Target, an anti-sigma factor antagonist from Eubacteriales: MNVTIEKCGDELIAALAGEIDHHNSKQIREAIDAELERGGYKLLTFDLESVSFMDSSGIGIVLGRYKVVSKRGGRLRIINANRRVERILRMAGIFSIAEYRQRRA

Starting binder: MEEEELEELIEELKEEFDELIDEYLELDPNSKEDQKLVREIFEALDEADSPKDFKKVIKLYAKFKKRVKKLKKEQKKQ

In silico complex, binder last:
């Protein structure tokens, strides 16, 4: 499974793993949306520590979920992106709409 | 247009877009206007599930492609 979902109070953590592309993006999107539909979350966190590759389909998952969460007054957080994914997120202006935290020792 | 055929066309566009993104990142102009356009493309790709949605993506992609070509020409003159 390319996504593991963990609930922590009003935070929903979506830990993505492996190569995120068009082959698996629909299933990932649907899994996250199913949990978001339950409601009550004020923060959605994408944990990208285990992501080895992410293309435009994967970035689209993140941006689309931001739209869903922000309509309900929630916030988006992204953590642990590798360098390429971080650069793409920065180029897409995501850090102006979401909190970003690097994985640091 | 059949759903399977549309999905193949979208995937081909995503591959071209990913290559174009790599070129843009090497140029690194740090433009807020470019960031908005790129974000619109990513959002449109995530929401695309009909031929109408595909047309929107193509329009945005063509605009970004022109932008990257212009930046490459400006880099060569410098």
């Amino acid at each position: 499974m390319n996504v593991t979902i963990e609930k922590c109070g009003d935070e929903l953590i979506a830990a993505l793993a492996g190569e995120i592309d068009h082959h698996n993006s629909k299933q990932i999107r649907e899994a996250i949306d199913a949990e978001l539909e339950r409601g009550g979350y004020k923060l959605l966190t994408f944990d990208l520590e285990s992501v080895s590759f992410m293309d435009s389909s994967g970035i689209g998952i993140v941006l689309g979920r931001y739209k869903v969460v922000s309509k309900r007054g929630g916030r988006l957080r992204i953590i642990n992106a590798n360098r390429r994914v971080e650069r793409i997120l920065r180029m897409a202006g995501i850090f102006s709409i979401a909190e970003y935290r690097q994985r640091r020792a | 247009m059949e759903e399977e055929e549309l999905e193949e066309l979208i995937e081909e566009l995503k591959e071209e877009f990913d290559e174009l993104i790599d070129e843009y990142l090497e140029l690194d102009p740090n433009s807020k206007e470019d960031q908005k356009l790129v974000r619109e493309i990513f959002e449109a790709l995530d929401e695309a599930d009909s031929p109408k949605d595909f047309k929107k993506v193509i329009k945005l992609y063509a605009k970004f492609k022109k932008r990257v070509k212009k930046l490459k020409k400006e880099q060569k003159k410098q």

The binder's first two helices face a mostly helical site on the target. There, nonpolar Ile59, Leu63, Ile88, Met91 and Ala92 lie among polar His22, Asp55, Ser56 and Ser57 and basic Arg29, Lys67, Arg84 and Arg87.

All structures and outcomes here come from computer prediction, not from experiment. Each variant makes one change to the reference, the best binder so far.

## Variant 1: Leu25

Problem: Binder Leu25 lies against the target's Arg87 and Met91, and its backbone hydrogen-bonds to Arg87. What follows from changing leucine 25 to methionine?

Solution: The change is predicted to be neutral, and the reference stays. Methionine keeps these contacts and adds target Ile88, so either greasy side chain seems to serve.

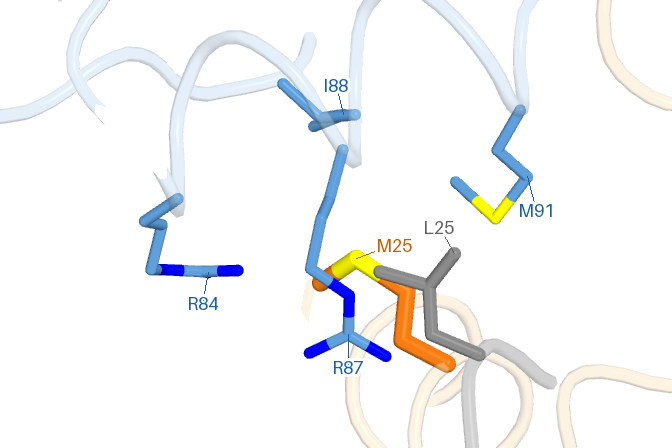
Leucine 25 (gray) to methionine (orange), with target Arg84, Arg87, Ile88 and Met91 (blue). Here and below, any dashes link polar atoms that lie close in one sampled model; the discussion ignores those that don't recur across predictions.

## Variant 2: Asp18

Problem: Binder Asp18 hydrogen-bonds to the backbone of target Ser56, close to the like-charged Asp55. How does aspartate 18 to proline fare?

Solution: This variant is predicted to bind far worse, with no reliable placement on the target. Proline cannot make that side-chain bond and may also distort the first helix.

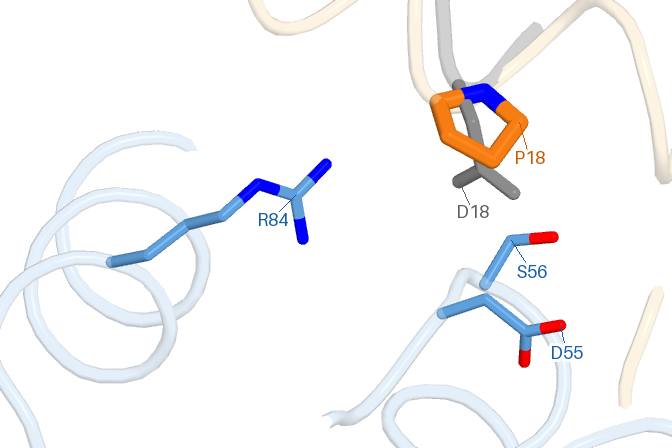
Aspartate 18 to proline, overlaid on the reference pose by target Asp55, Ser56 and Arg84.

## Variant 3: Glu43

Problem: Binder Glu43 rests against target Lys67. What does glutamate 43 to leucine do?

Solution: It is predicted to be helpful, and Leu43 enters the reference. Leucine touches target Leu63 as well as Lys67. The added nonpolar contact probably outweighs a hydrogen bond lost between binder Arg39 and the target's Gly93 backbone.

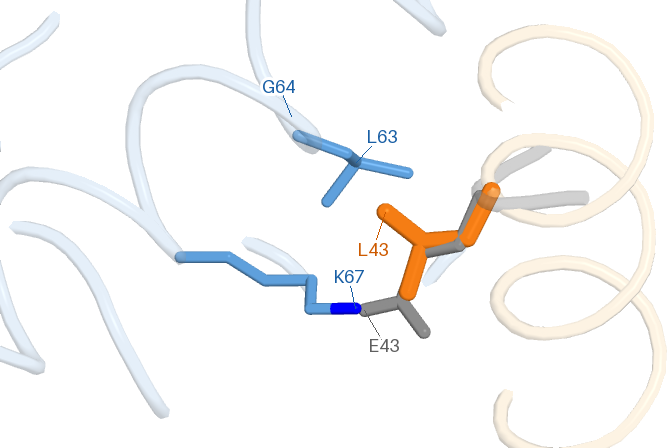
Glutamate 43 to leucine, with target Leu63, Gly64 and Lys67.

## Variant 4: Tyr24

Problem: Binder Tyr24 leans on target Met91. What happens with tyrosine 24 to glutamate?

Solution: Predicted binding is worse. Glutamate only grazes Met91, and binder Leu25 and Gln35 lose touch with it too. A charged group is likely a poor cover for methionine.

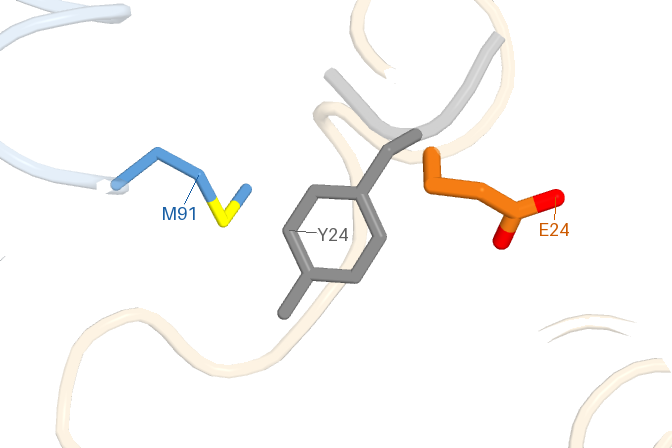
Tyrosine 24 to glutamate, with target Met91.

## Variant 5: Asp46

Problem: Binder Asp46 forms a salt bridge with target Arg29 and touches Gly60. How does aspartate 46 to asparagine compare?

Solution: The change is predicted to be deleterious. Asparagine still touches Gly60, but the salt bridge is gone. With shape nearly unchanged, the missing charge is the likely cause.

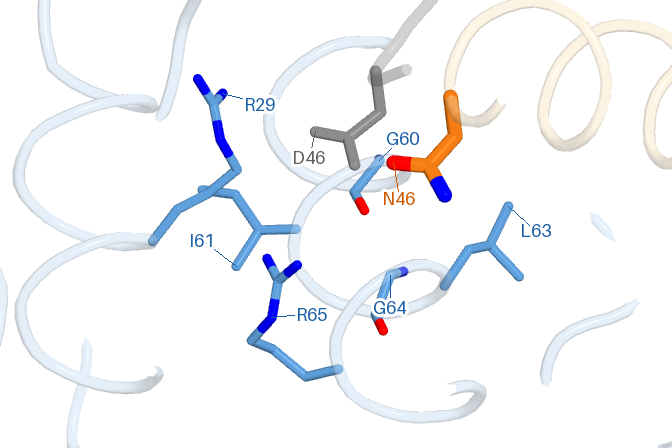
Aspartate 46 to asparagine, with target residues including Arg29, Gly60 and Arg65.

## Variant 6: Asp18

Problem: In the current reference, binder Asp18 hydrogen-bonds to both the side chain and backbone of target Ser56. What about aspartate 18 to glycine?

Solution: Glycine is predicted to be very harmful and yields no dependable complex. Like proline, it lacks a polar side chain and suits helices poorly, and either could matter.

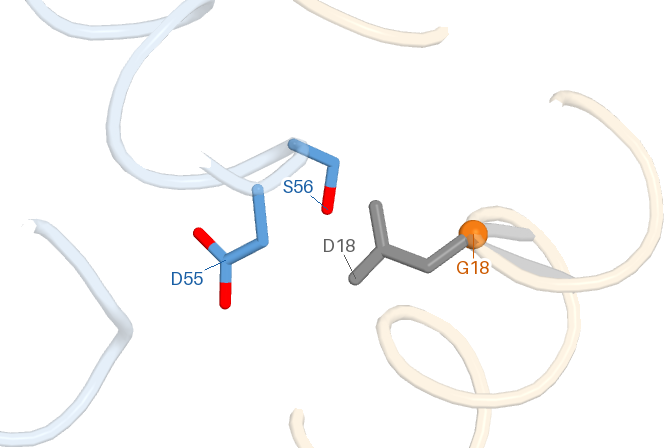
Aspartate 18 to glycine, overlaid on the reference pose by target Asp55 and Ser56.

## Variant 7: Leu43

Problem: Binder Leu43 contacts target Leu63 and Lys67. What comes of leucine 43 to phenylalanine?

Solution: The prediction is essentially unchanged, so leucine stays. The ring also reaches target Tyr66, while binder Ile21 loses target Ile88. Nonpolar contact with Leu63 may matter more than size.

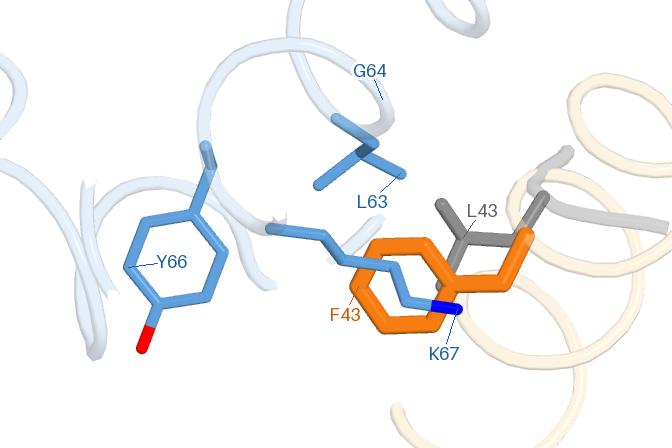
Leucine 43 to phenylalanine, with target Leu63, Gly64, Tyr66 and Lys67.

## Variant 8: Tyr24

Problem: Binder Tyr24 still covers target Met91. How does tyrosine 24 to lysine fare?

Solution: The variant is predicted to bind worse, and its position on the target is uncertain. Both charges fall short here, suggesting that Met91 prefers the ring's broad, uncharged face.

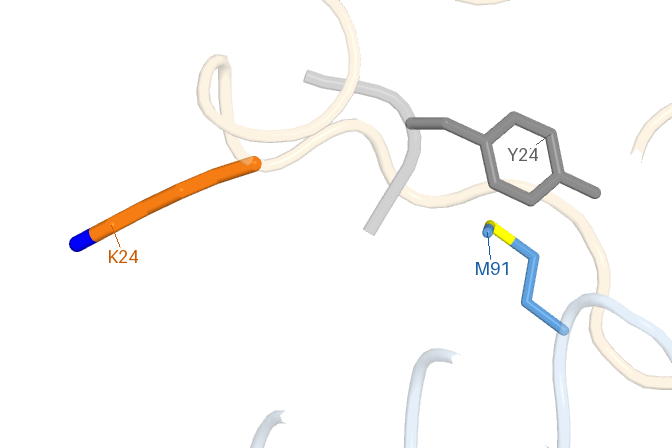
Tyrosine 24 to lysine, overlaid on the reference pose by target Met91.

## Variant 9: Leu45

Problem: Binder Leu45 only brushes target Ser56. What does leucine 45 to glutamine do?

Solution: This variant is predicted to bind far better and becomes the reference. Glutamine hydrogen-bonds to Ser56, plausibly suiting its hydroxyl better than leucine does. New salt bridges may contribute, joining binder Lys14 to target Asp55 and binder Glu26 to target Arg87.

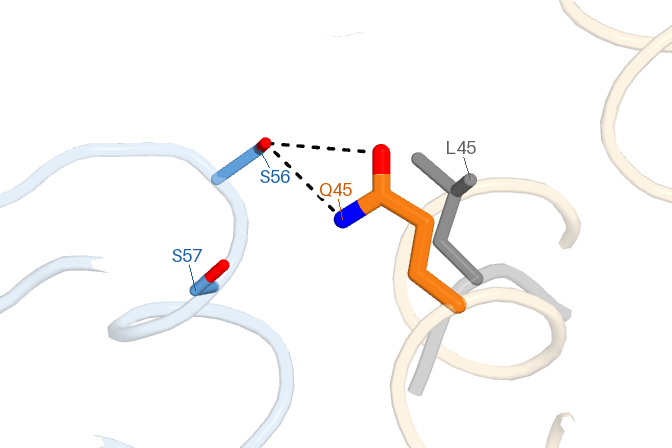
Leucine 45 to glutamine, with target Ser56 and Ser57.

## Variant 10: Phe42

Problem: Binder Phe42 nestles among target Ser56, Ile59, Leu63, Ile88 and Ala92. What follows from phenylalanine 42 to alanine?

Solution: The change is predicted to be beneficial, and Ala42 is carried forward. Alanine touches only Ile59. Binder Asp18 gains a hydrogen bond to target His22, while binder Lys14 loses target Asp55 and Ser57. Removing the ring may let the helices settle differently, though the contacts alone do not explain the gain.

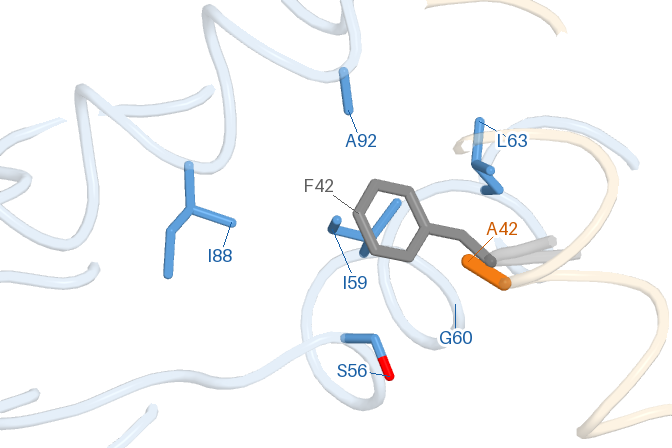
Phenylalanine 42 to alanine, with target residues including Ile59, Leu63, Ile88 and Ala92.

## Variant 11: Lys14

Problem: Binder Lys14 now sits against target His22. What happens with lysine 14 to tyrosine?

Solution: Predicted binding is much worse. Tyrosine still touches His22, but binder Asp18 loses its hydrogen bonds to target His22 and Ser56. The bulky ring probably disrupts that network.

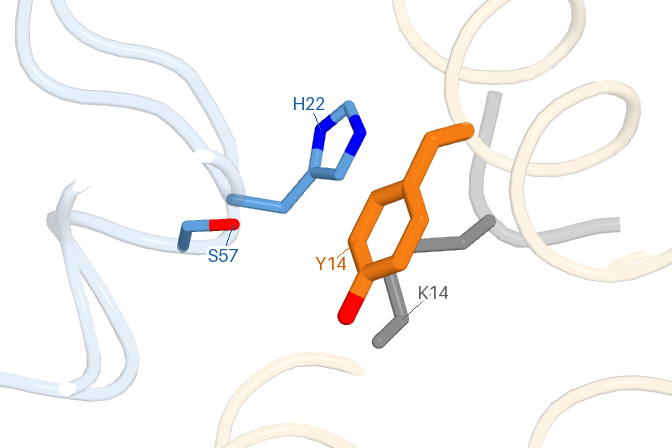
Lysine 14 to tyrosine, with target His22 and Ser57.

## Variant 12: Asp22

Problem: Binder Asp22 forms a salt bridge with target Arg84. How does aspartate 22 to glutamate compare?

Solution: It is predicted to be harmless but no better, so aspartate stays. The salt bridge persists, and the extra length appears to be tolerated.

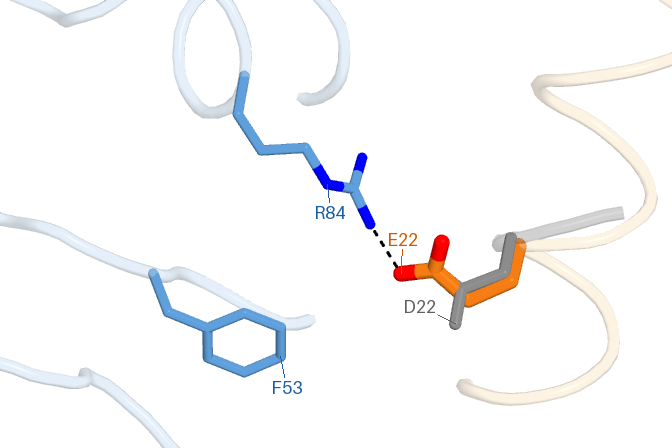
Aspartate 22 to glutamate, with target Phe53 and Arg84.

## Variant 13: Tyr61

Problem: Binder Tyr61, in the third helix, has no lasting contact with the target. What does tyrosine 61 to phenylalanine do?

Solution: The change is predicted to be harmful. Phenylalanine also stays clear of the target, so direct contacts offer no explanation. The hydroxyl may support the binder's own fold.

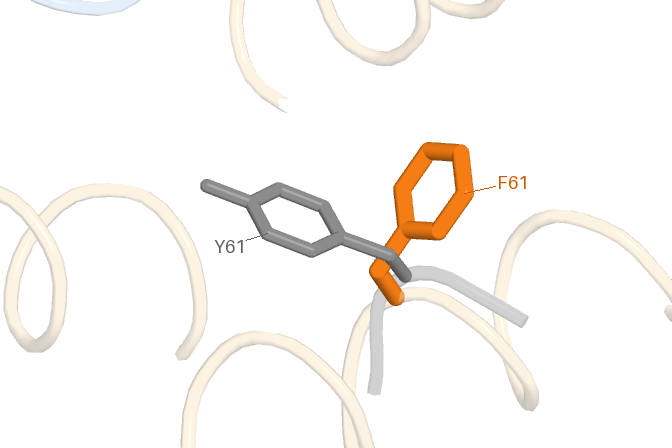
Tyrosine 61 to phenylalanine, with no target residue near enough to draw.

## Variant 14: Gln35

Problem: Binder Gln35 touches target Ala92 and Gly93. What comes of glutamine 35 to lysine?

Solution: The variant is predicted to bind about as well, and glutamine stays. Lysine adds hydrogen bonds to the backbone of target Arg90 and Met91. Contacts lost elsewhere, such as binder Leu25 with target Ile88, may offset them.

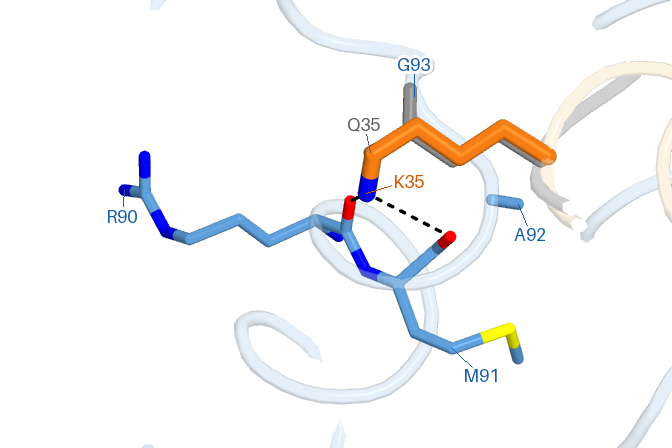
Glutamine 35 to lysine, with target Arg90, Met91, Ala92 and Gly93.

## Variant 15: Asp18

Problem: Binder Asp18 hydrogen-bonds to target His22 and Ser56, still beside the negative Asp55. How does aspartate 18 to asparagine fare?

Solution: Asparagine is predicted to bind worse. It keeps the Ser56 bonds and adds one to Asp55, but loses His22. Aspartate's hydrogen bonding seems worth the nearby like charge, and retaining Ser56 may explain why this drop is milder than with proline or glycine.

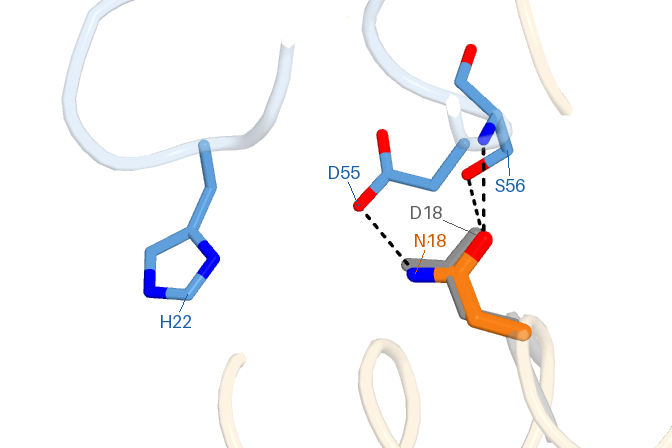
Aspartate 18 to asparagine, with target His22, Asp55 and Ser56.

## Variant 16: Asp22

Problem: Binder Asp22 remains paired with target Arg84. What happens with aspartate 22 to glutamine?

Solution: The predicted effect is neutral, and the reference stands. Glutamine makes no persistent target contact, so the salt bridge appears dispensable, though binder Asp46 gains one with target Arg65 that could compensate.

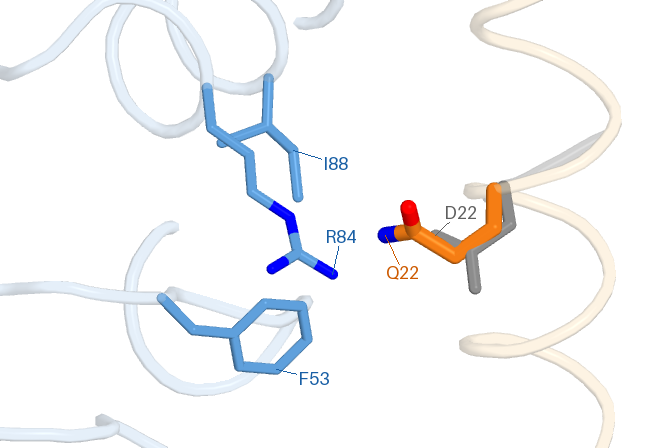
Aspartate 22 to glutamine, with target Phe53, Arg84 and Ile88.

## What the predictions favor

The best design combines glutamate 43 to leucine, leucine 45 to glutamine and phenylalanine 42 to alanine. It is predicted to bind far better than the start, through a confidently modelled interface.

Final binder: MEEEELEELIEELKEEFDELIDEYLELDPNSKEDQKLVREIALAQDEADSPKDFKKVIKLYAKFKKRVKKLKKEQKKQ

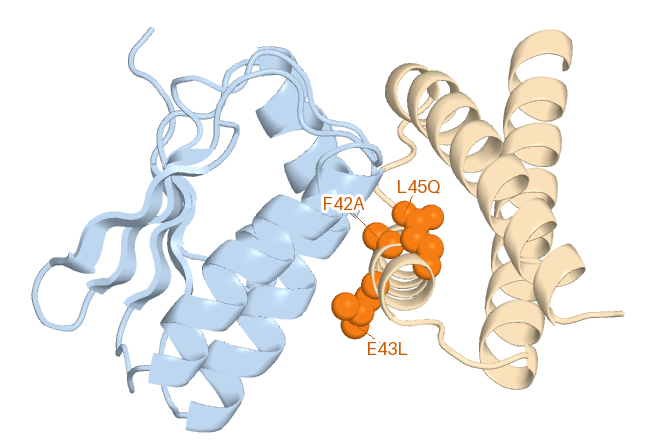
The final complex, with the target pale blue, the binder pale orange and changed side chains as orange spheres.

Around the target's Ser56 and His22, the predictions favor hydrogen-bonding partners, namely binder Asp18 and Gln45, with Lys14 alongside. Target Arg29 is best met by an acid at binder position 46.

On the nonpolar surface, they favor binder Tyr24 and leucine or methionine at 25 over target Met91. They also favor leucine or phenylalanine at 43 against target Leu63, and a small alanine at 42 facing target Ile59. Binder positions 22 and 35 tolerate the polar alternatives tried.

The predictions argue against proline, glycine or asparagine at binder position 18, a charge at 24, tyrosine at 14, and removing either the charge at 46 or the hydroxyl at 61.